Target, a type II toxin-antitoxin system RelE/ParE family toxin from Bacillota: MMDTFSVVFYETLSGDKPAKVFLNELSDKQRAKTIRDLKILELYGNRLREPQSKYLEEGIYELRTKQGSNISSILYFFFVGKCIVLTNGFVKKSMKTPKDAITLAVKYKKDYIERYR

Starting design, a 93-residue minibinder: NEEEEEEEEENKKVFRKAIEILKKMKELADSSEEVVPALLLELILTIGEADPKLQLILYEQVDEIMKGMKKNIEEYVEKIEDFIKLLEKLLKQ

Predicted complex (target, then binder):
Amino acid sequence: MMDTFSVVFYETLSGDKPAKVFLNELSDKQRAKTIRDLKILELYGNRLREPQSKYLEEGIYELRTKQGSNISSILYFFFVGKCIVLTNGFVKKSMKTPKDAITLAVKYKKDYIERYR
Amino acid sequence: NEEEEEEEEENKKVFRKAIEILKKMKELADSSEEVVPALLLELILTIGEADPKLQLILYEQVDEIMKGMKKNIEEYVEKIEDFIKLLEKLLKQ
């Protein structure tokens, strides 16, 4: 059968899943469109390119979902075994990605890799 | 009312089209590696045309199909059949 990526939510040591919390806080319309884009990401994996996916830094990518004047963004990284790990999400009004969100995603990535080596 | 009826009819068009795509995916499950990814993309985009709450429910079924696809052809076909049954129930409403 076709071999696709698996999308998982990063989970903190306390059991919180920041990207899942973000998704659940979105309106039904924003959440549905973001989930559609997550399914496309799962199907294409590392073949997904701009404008839907943008490389940021330190192996962190941004999945961008435009809804009206807002952009719902989920940050993610690739892990072994065709795994896509969703770290955190935010809503922005411009194409500029907040530095503190990137810093957080990098922190979560390092924590994940340390735990699942 | 007329707005609610129009929305229901638009959703039913999505259900009918999704069933058509799912039947093709089932027929071609064992025959072509390139056709299945294209059909799955078409299904994902077709679901995107339904009302948002319905999209959320229907994408859960796409998840099940993708999980089955990673296991084996029997699980893949089973999840397709489950999704078709759900859509047929929704058409009867």

The site on the target comprised a helical stretch from Asp28 to Tyr44, the loop residue Arg47, and the N-terminal segment from Met1 to Ser6. It mixed basic, acidic and hydrophobic side chains, and the binder faced it mainly with helices 2 and 3. Every structure and binding outcome described here was computed, and none was measured. Each trial was made on the best design so far, called the incumbent, and compared with it.

Trial 1 introduced Gly48→Asp in binder helix 2, where the glycine had no steady contact with the target. The substitution was predicted to improve binding and was carried forward. Asp48 packed against target Lys33 and Arg36, formed salt bridges with both, and hydrogen-bonded to Lys33 through its backbone. The gain probably came from placing a carboxylate beside two positive charges.

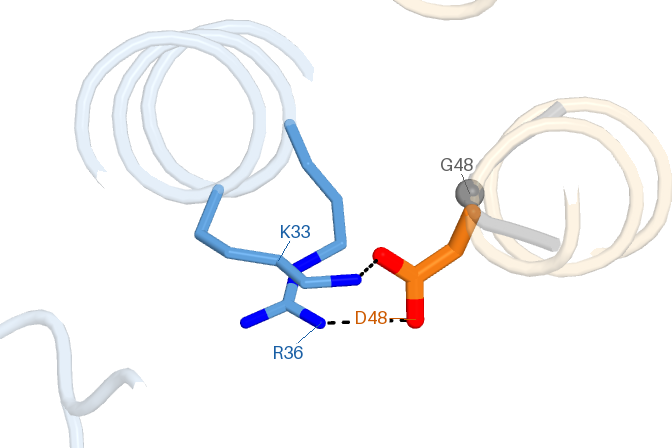
Gly48→Asp beside target Lys33 and Arg36, with the old residue in gray, the new one in orange and target residues in blue. Only one of the repeated predictions is pictured each time, with dashes for its possible hydrogen bonds; the description keeps to bonds found in a majority of the models.

Trial 2 combined Pro52→Glu + Met69→Lys, both in helix 3. The proline had rested on target Asp28 and Lys29, and the methionine on target Met1 and Met2. Predicted affinity decreased sharply, and no reliable binding pose emerged. Both substitutions put a charge in place of a nonpolar packing residue, so either could have been responsible.

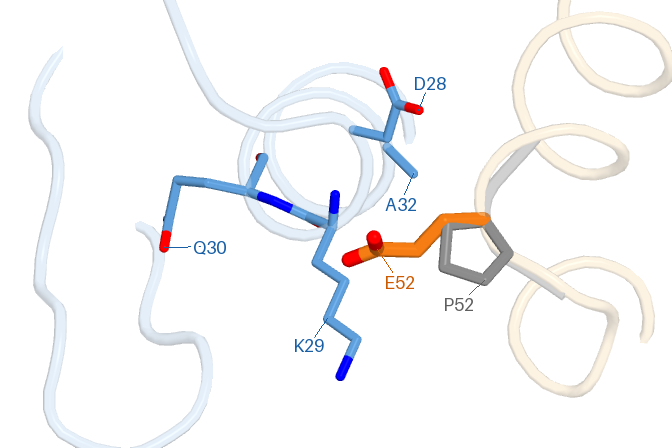
Pro52→Glu near target Asp28, Lys29 and Ala32, with the variant superposed on the earlier pose.

In trial 3, Leu56→Arg replaced a helix 3 residue that lay against target Asp28, Arg31 and Ala32. The variant came out far behind in the prediction and could not be placed with confidence. A long, charged side chain may have fitted poorly in the space that leucine filled, particularly beside target Arg31.

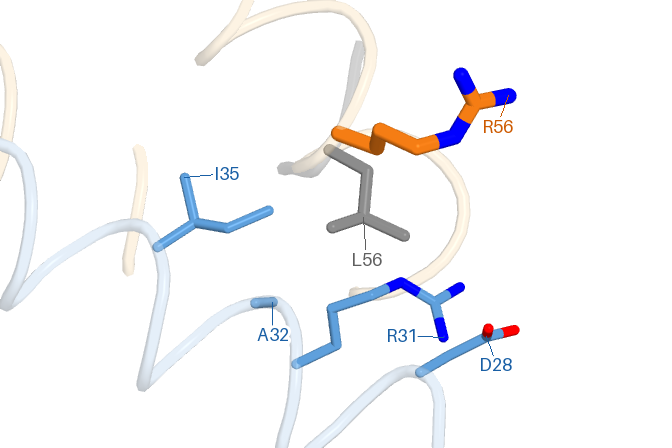
Leu56→Arg near target Asp28, Arg31, Ala32 and Ile35, with the variant superposed on the earlier pose.

Trial 4 tested Pro37→Lys in helix 2, where the proline touched target Met2. Predicted affinity increased, and the variant became the incumbent. Lys37 kept the Met2 contact, packed against target Leu43 and hydrogen-bonded to its backbone, while binder Glu33 also came to lie on Met2. The longer reach, and perhaps the removal of a proline from a helix, apparently outweighed the nearby like charge of target Arg47.

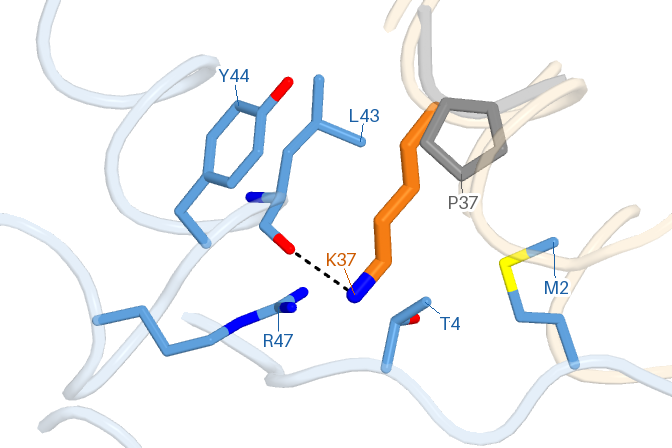
Pro37→Lys with target Met2, Leu43, Tyr44 and Arg47.

Trial 5 made Asn1→Ser at the binder's N-terminus, which had no persistent target contact. Predicted binding was essentially unchanged, and the incumbent was retained. The serine likewise made no lasting contact, consistent with a position outside the interface.

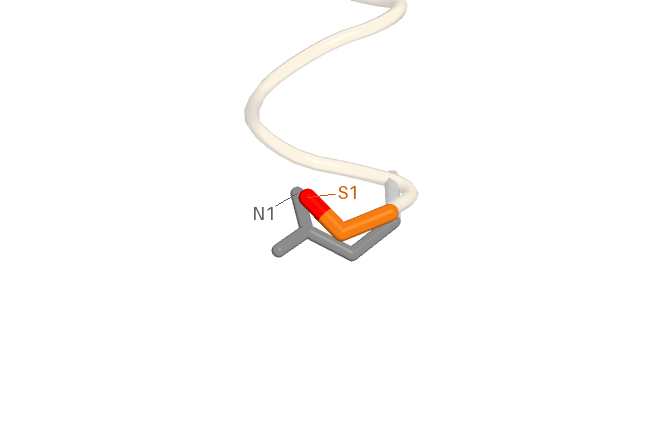
Asn1→Ser, with no target residue near enough to be drawn.

Trial 6 introduced Leu41→Lys in helix 2, at a leucine that packed against target Ile40 and Tyr44. The substitution was predicted to impair binding severely, and no dependable pose was obtained. Pressing a charged amine against this hydrophobic patch would probably have cost it water without supplying a partner.

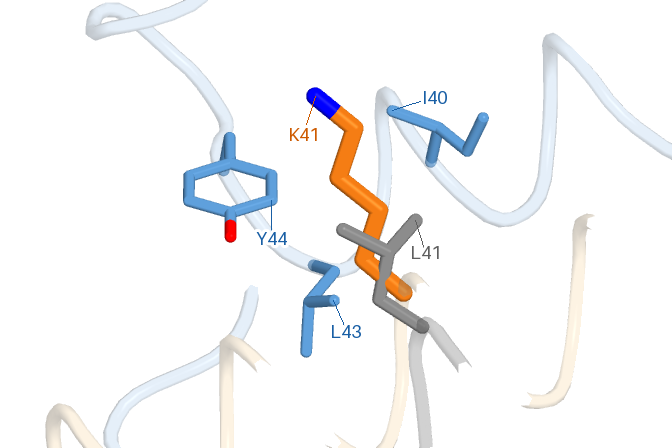
Leu41→Lys near target Ile40, Leu43 and Tyr44.

Trial 7 paired Val36→Gly in helix 2 with Leu56→Trp in helix 3. The valine had contacted target Met2, and the leucine target Arg31 and Ala32. The pair underperformed badly in silico. Gly36 only grazed Met2, and Trp56 lay on target Ile35 instead of the leucine's partners. Binder Glu33 and Tyr59 gained contacts, but Lys37 lost its hydrogen bond and Gln55 left target Ala32. Removing bulk at one position and adding it at another may have shifted the binder, although the two effects could not be separated.

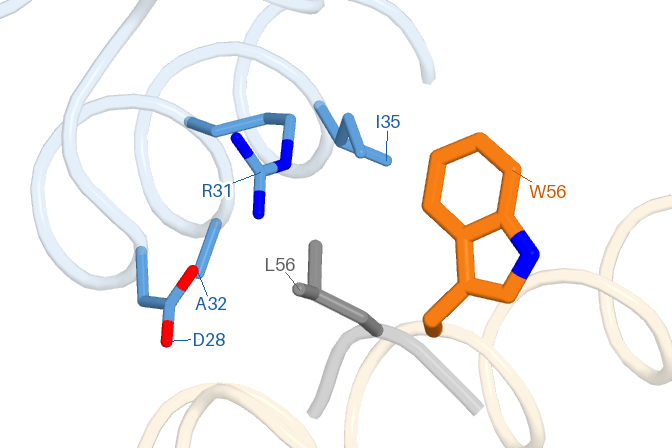
Leu56→Trp with target Asp28, Arg31, Ala32 and Ile35.

In trial 8, Lys70→Arg altered a helix 3 residue that hydrogen-bonded to target Ser6 and the backbone of Phe5 and formed a salt bridge with target Glu42. The variant came out about level in the prediction and was not adopted. Arg70 kept only the bond to Phe5, suggesting that a long, basic side chain reaching this backbone could suffice.

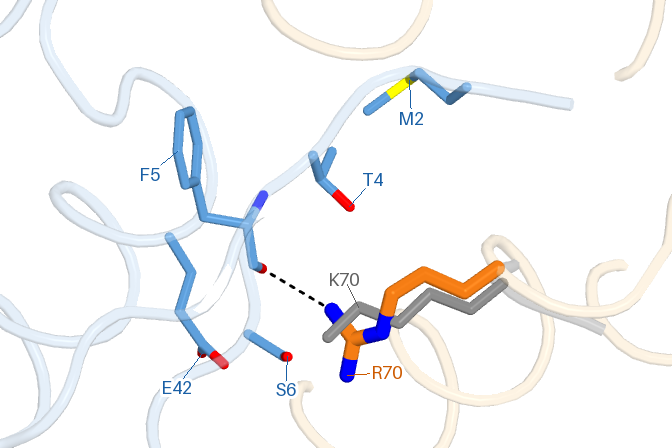
Lys70→Arg with target Thr4, Phe5, Ser6 and Glu42.

Trial 9 combined Lys53→Arg + Asp63→Val in helix 3. The lysine had lain against target Asp28, while the aspartate packed and formed a salt bridge with target Lys39, close to the like-charged Glu42. Predicted affinity decreased steeply, leaving no trustworthy pose. Loss of the salt bridge and valine's weak preference for helices were plausible causes, but a contribution from Arg53 could not be excluded.

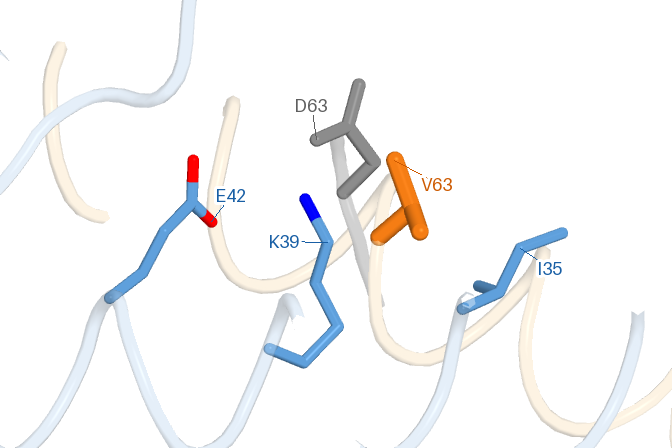
Asp63→Val near target Ile35, Lys39 and Glu42.

Trial 10 tested Glu33→Phe in helix 2, where the glutamate rested on target Met2. This was predicted to diminish binding. The ring packed against target Met2 and Thr4, and new contacts elsewhere included a salt bridge from binder Glu34 to target Arg47. However, binder Val36 and Met69 lost Met2, and Lys70 lost its bond to target Ser6. The ring may have displaced the target's N-terminal segment from its existing partners.

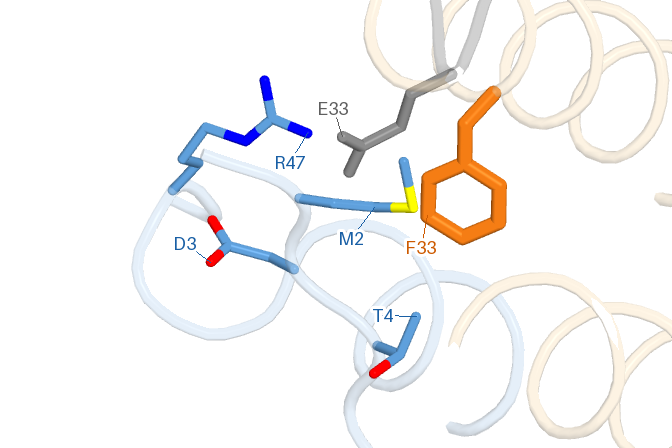
Glu33→Phe with target Met2, Asp3, Thr4 and Arg47.

Trial 11 made Lys70→Ala, shortening the side chain that reached target Phe5, Ser6 and Glu42. The variant came out behind in the prediction. Ala70 made none of these polar contacts and only brushed target Met2. Since arginine had been tolerated, length and a positively charged hydrogen-bond donor seemed to matter more than lysine's exact set of partners.

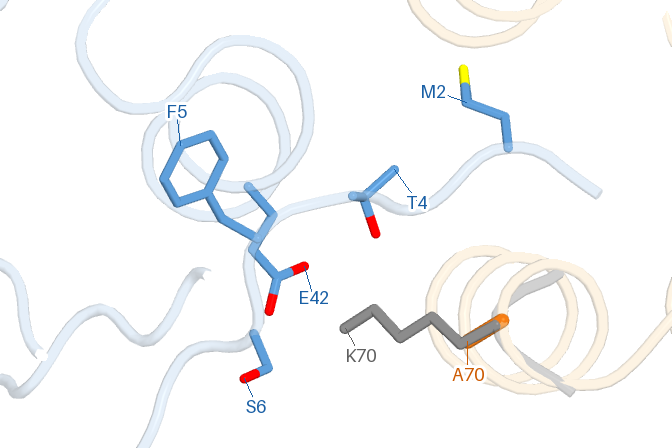
Lys70→Ala with target Met2, Phe5, Ser6 and Glu42.

In trial 12, Met69→Asp replaced a helix 3 residue then packed against target Met2 and Thr4. The substitution was predicted to impair binding greatly. Asp69 made only a marginal contact with target Met1, and neighboring Lys70 lost both hydrogen bonds and its salt bridge. New contacts from binder Glu33 and Leu40 did not compensate. The methionine had probably provided a nonpolar surface that held the target's N-terminal segment in place.

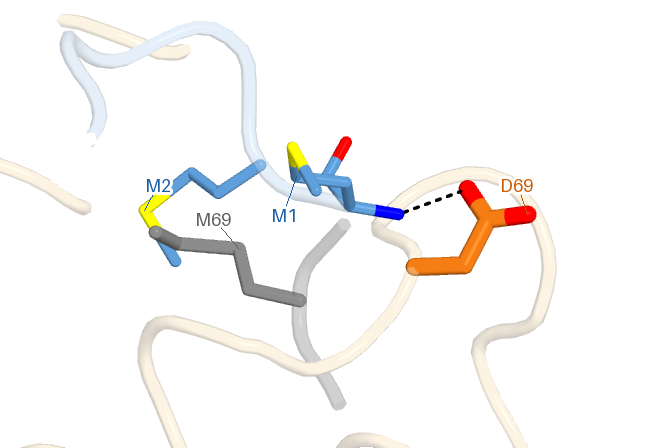
Met69→Asp with target Met1 and Met2, with the old binder superposed on the new pose.

Trial 13 introduced Val36→Ile, adding one carbon to a helix 2 side chain that touched target Met2. Predicted affinity decreased drastically, and the complex could not be modelled with confidence. Tight packing at this position was one possibility, but the contacts did not explain so large an effect.

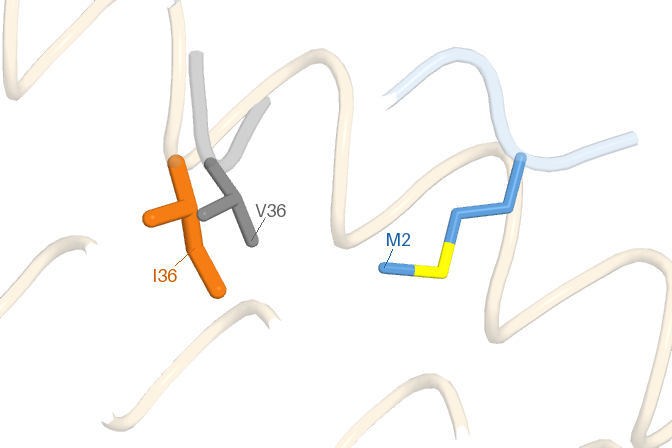
Val36→Ile near target Met2.

Trial 14 tested Asp48→Trp at the helix 2 residue that packed and formed salt bridges with target Lys33 and Arg36. The variant fell far behind in the prediction. Trp48 lay against target Ala32, Lys33 and Arg36, and binder Ile44 also reached Arg36, but both salt bridges were gone. This basic patch appeared to favor a complementary charge over a larger packing surface.

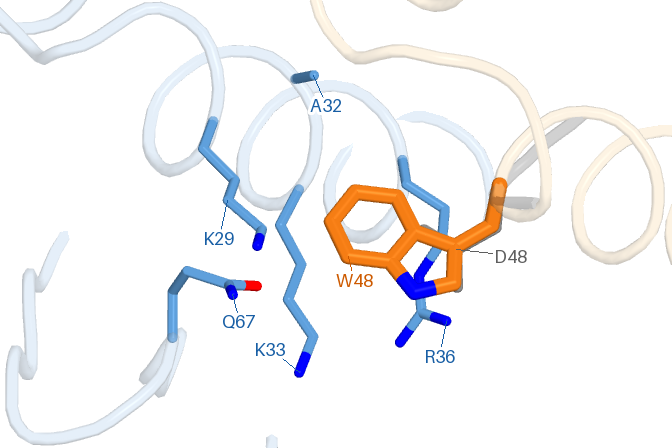
Asp48→Trp with target Lys29, Ala32, Lys33 and Arg36.

Trial 15 paired Glu33→Asp + Lys70→Thr. The glutamate had touched target Met2, and the lysine had bonded to target Phe5, Ser6 and Glu42. Together they underperformed in silico. Asp33 still packed against Met2, whereas Thr70 lost the polar contacts and only skimmed target Met1, Met2 and Thr4. The resemblance to Lys70→Ala pointed toward position 70, although the effect of Asp33 was not isolated.

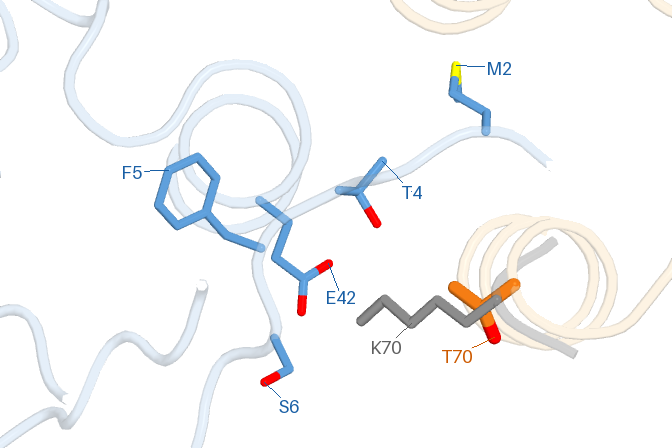
Lys70→Thr with target Thr4, Phe5, Ser6 and Glu42.

In trial 16, Pro52→Ala changed the helix 3 residue seated on target Asp28 and Lys29. The substitution was predicted to diminish binding greatly, and no credible pose remained. The proline ring may have supplied both a fitted surface and a rigid backbone near the start of the helix. Its loss could also have accounted for trial 2, even without the added charges.

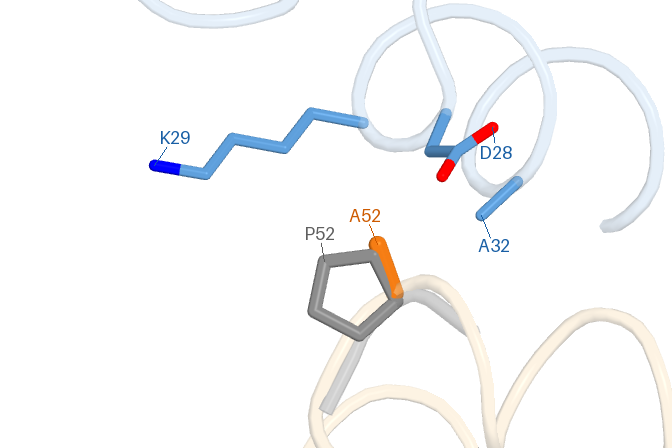
Pro52→Ala near target Asp28, Lys29 and Ala32.

Trial 17 made Asn72→Val in the binder loop after helix 3, where the asparagine was only in slight contact with target Met1. Predicted affinity decreased sharply, with no well-defined pose. So marginal a contact did not explain the result. Asparagine can adopt turn conformations that valine disfavors, so the cause may have lain in the binder's own fold.

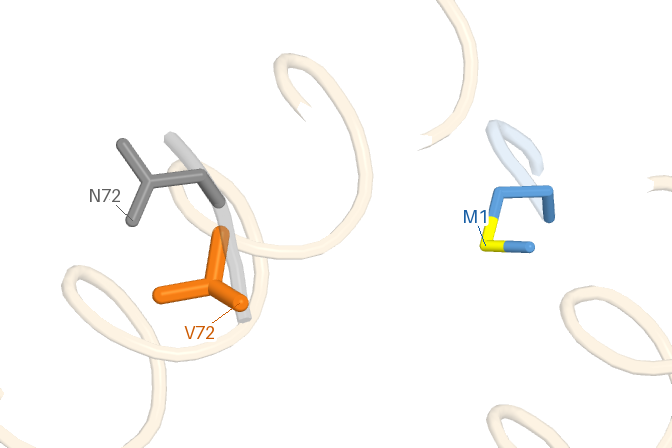
Asn72→Val near target Met1.

Trial 18 introduced Leu56→Asp at the leucine lying on target Arg31 and Ala32. The variant underperformed by a wide margin in silico. Asp56 scarcely reached target Arg31 and Ile35 and formed no salt bridge, and added contacts from binder Tyr59, Met69 and Lys70 did not offset the loss. Together with the arginine and tryptophan variants, this suggested a preference for a medium-sized aliphatic side chain.

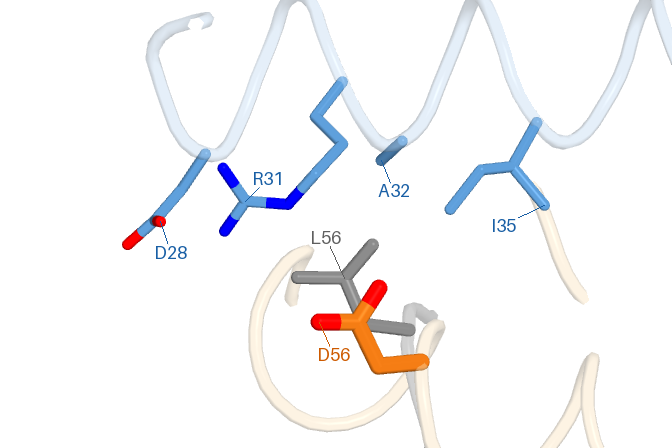
Leu56→Asp with target Asp28, Arg31, Ala32 and Ile35.

Trial 19 combined Gln55→Met + Met66→Phe in helix 3. The glutamine had contacted target Ala32, and the methionine target Glu42 and Leu43. The pair was predicted to boost binding and was carried forward. Both positions kept their partners, while Met55 added target Lys33 and Phe66 added target Lys39. Binder Asp48 and Asp63 ceased to pack against those lysines but kept their salt bridges, and Lys70 gained target Thr4. Nonpolar cover over the lysines' hydrocarbon stems may have helped, though neither substitution could be credited alone.

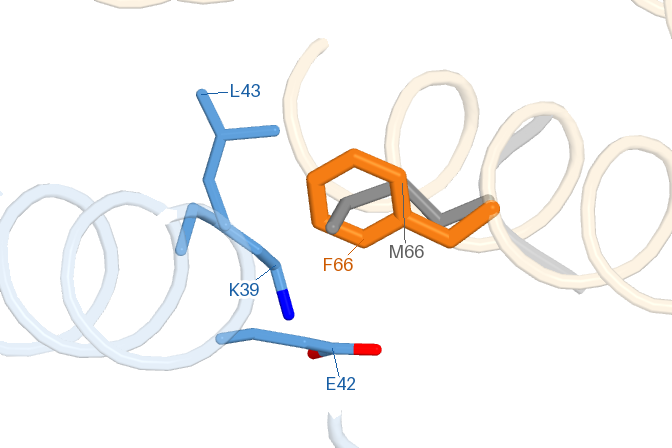
Met66→Phe with target Lys39, Glu42 and Leu43.

The best design overall carried Pro37→Lys + Gly48→Asp + Gln55→Met + Met66→Phe. It came out far ahead of the starting design in the prediction, and its interface was modelled with confidence.

Final design: NEEEEEEEEENKKVFRKAIEILKKMKELADSSEEVVKALLLELILTIDEADPKLMLILYEQVDEIFKGMKKNIEEYVEKIEDFIKLLEKLLKQ

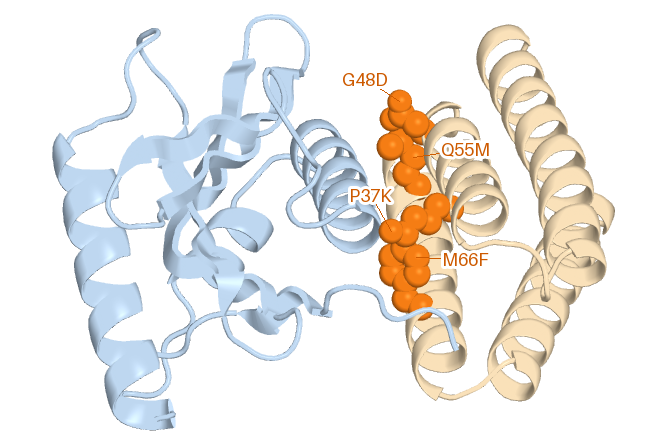
The whole final complex, with the target in pale blue, the binder in pale orange and side chains that differ from the start as orange spheres.

Along the target helix, the predictions favored close nonpolar packing: binder Leu41 on target Ile40 and Tyr44, Leu56 on target Arg31 and Ala32, and Pro52 on target Asp28 and Lys29. Met55 and Phe66 were favored as a pair. Binder Leu40, Ile44 and Tyr59 also lined this surface but were not varied. The target's basic residues were best met by carboxylates, with Asp48 facing Lys33 and Arg36 and, on less direct evidence, Asp63 facing Lys39.

Around the target's N-terminal segment, the predictions favored nonpolar binder Val36 and Met69 against Met2, with Glu33 alongside. They also favored long, basic side chains able to reach the target backbone: lysine at position 37 for Leu43, and lysine or arginine at position 70 for Phe5. They disfavored charges at positions 41, 56 and 69, aromatic bulk at 33 and 48, and short side chains at 70. Even modest changes to Val36, Pro52 and Asn72 carried large predicted costs, so these residues were best left in place.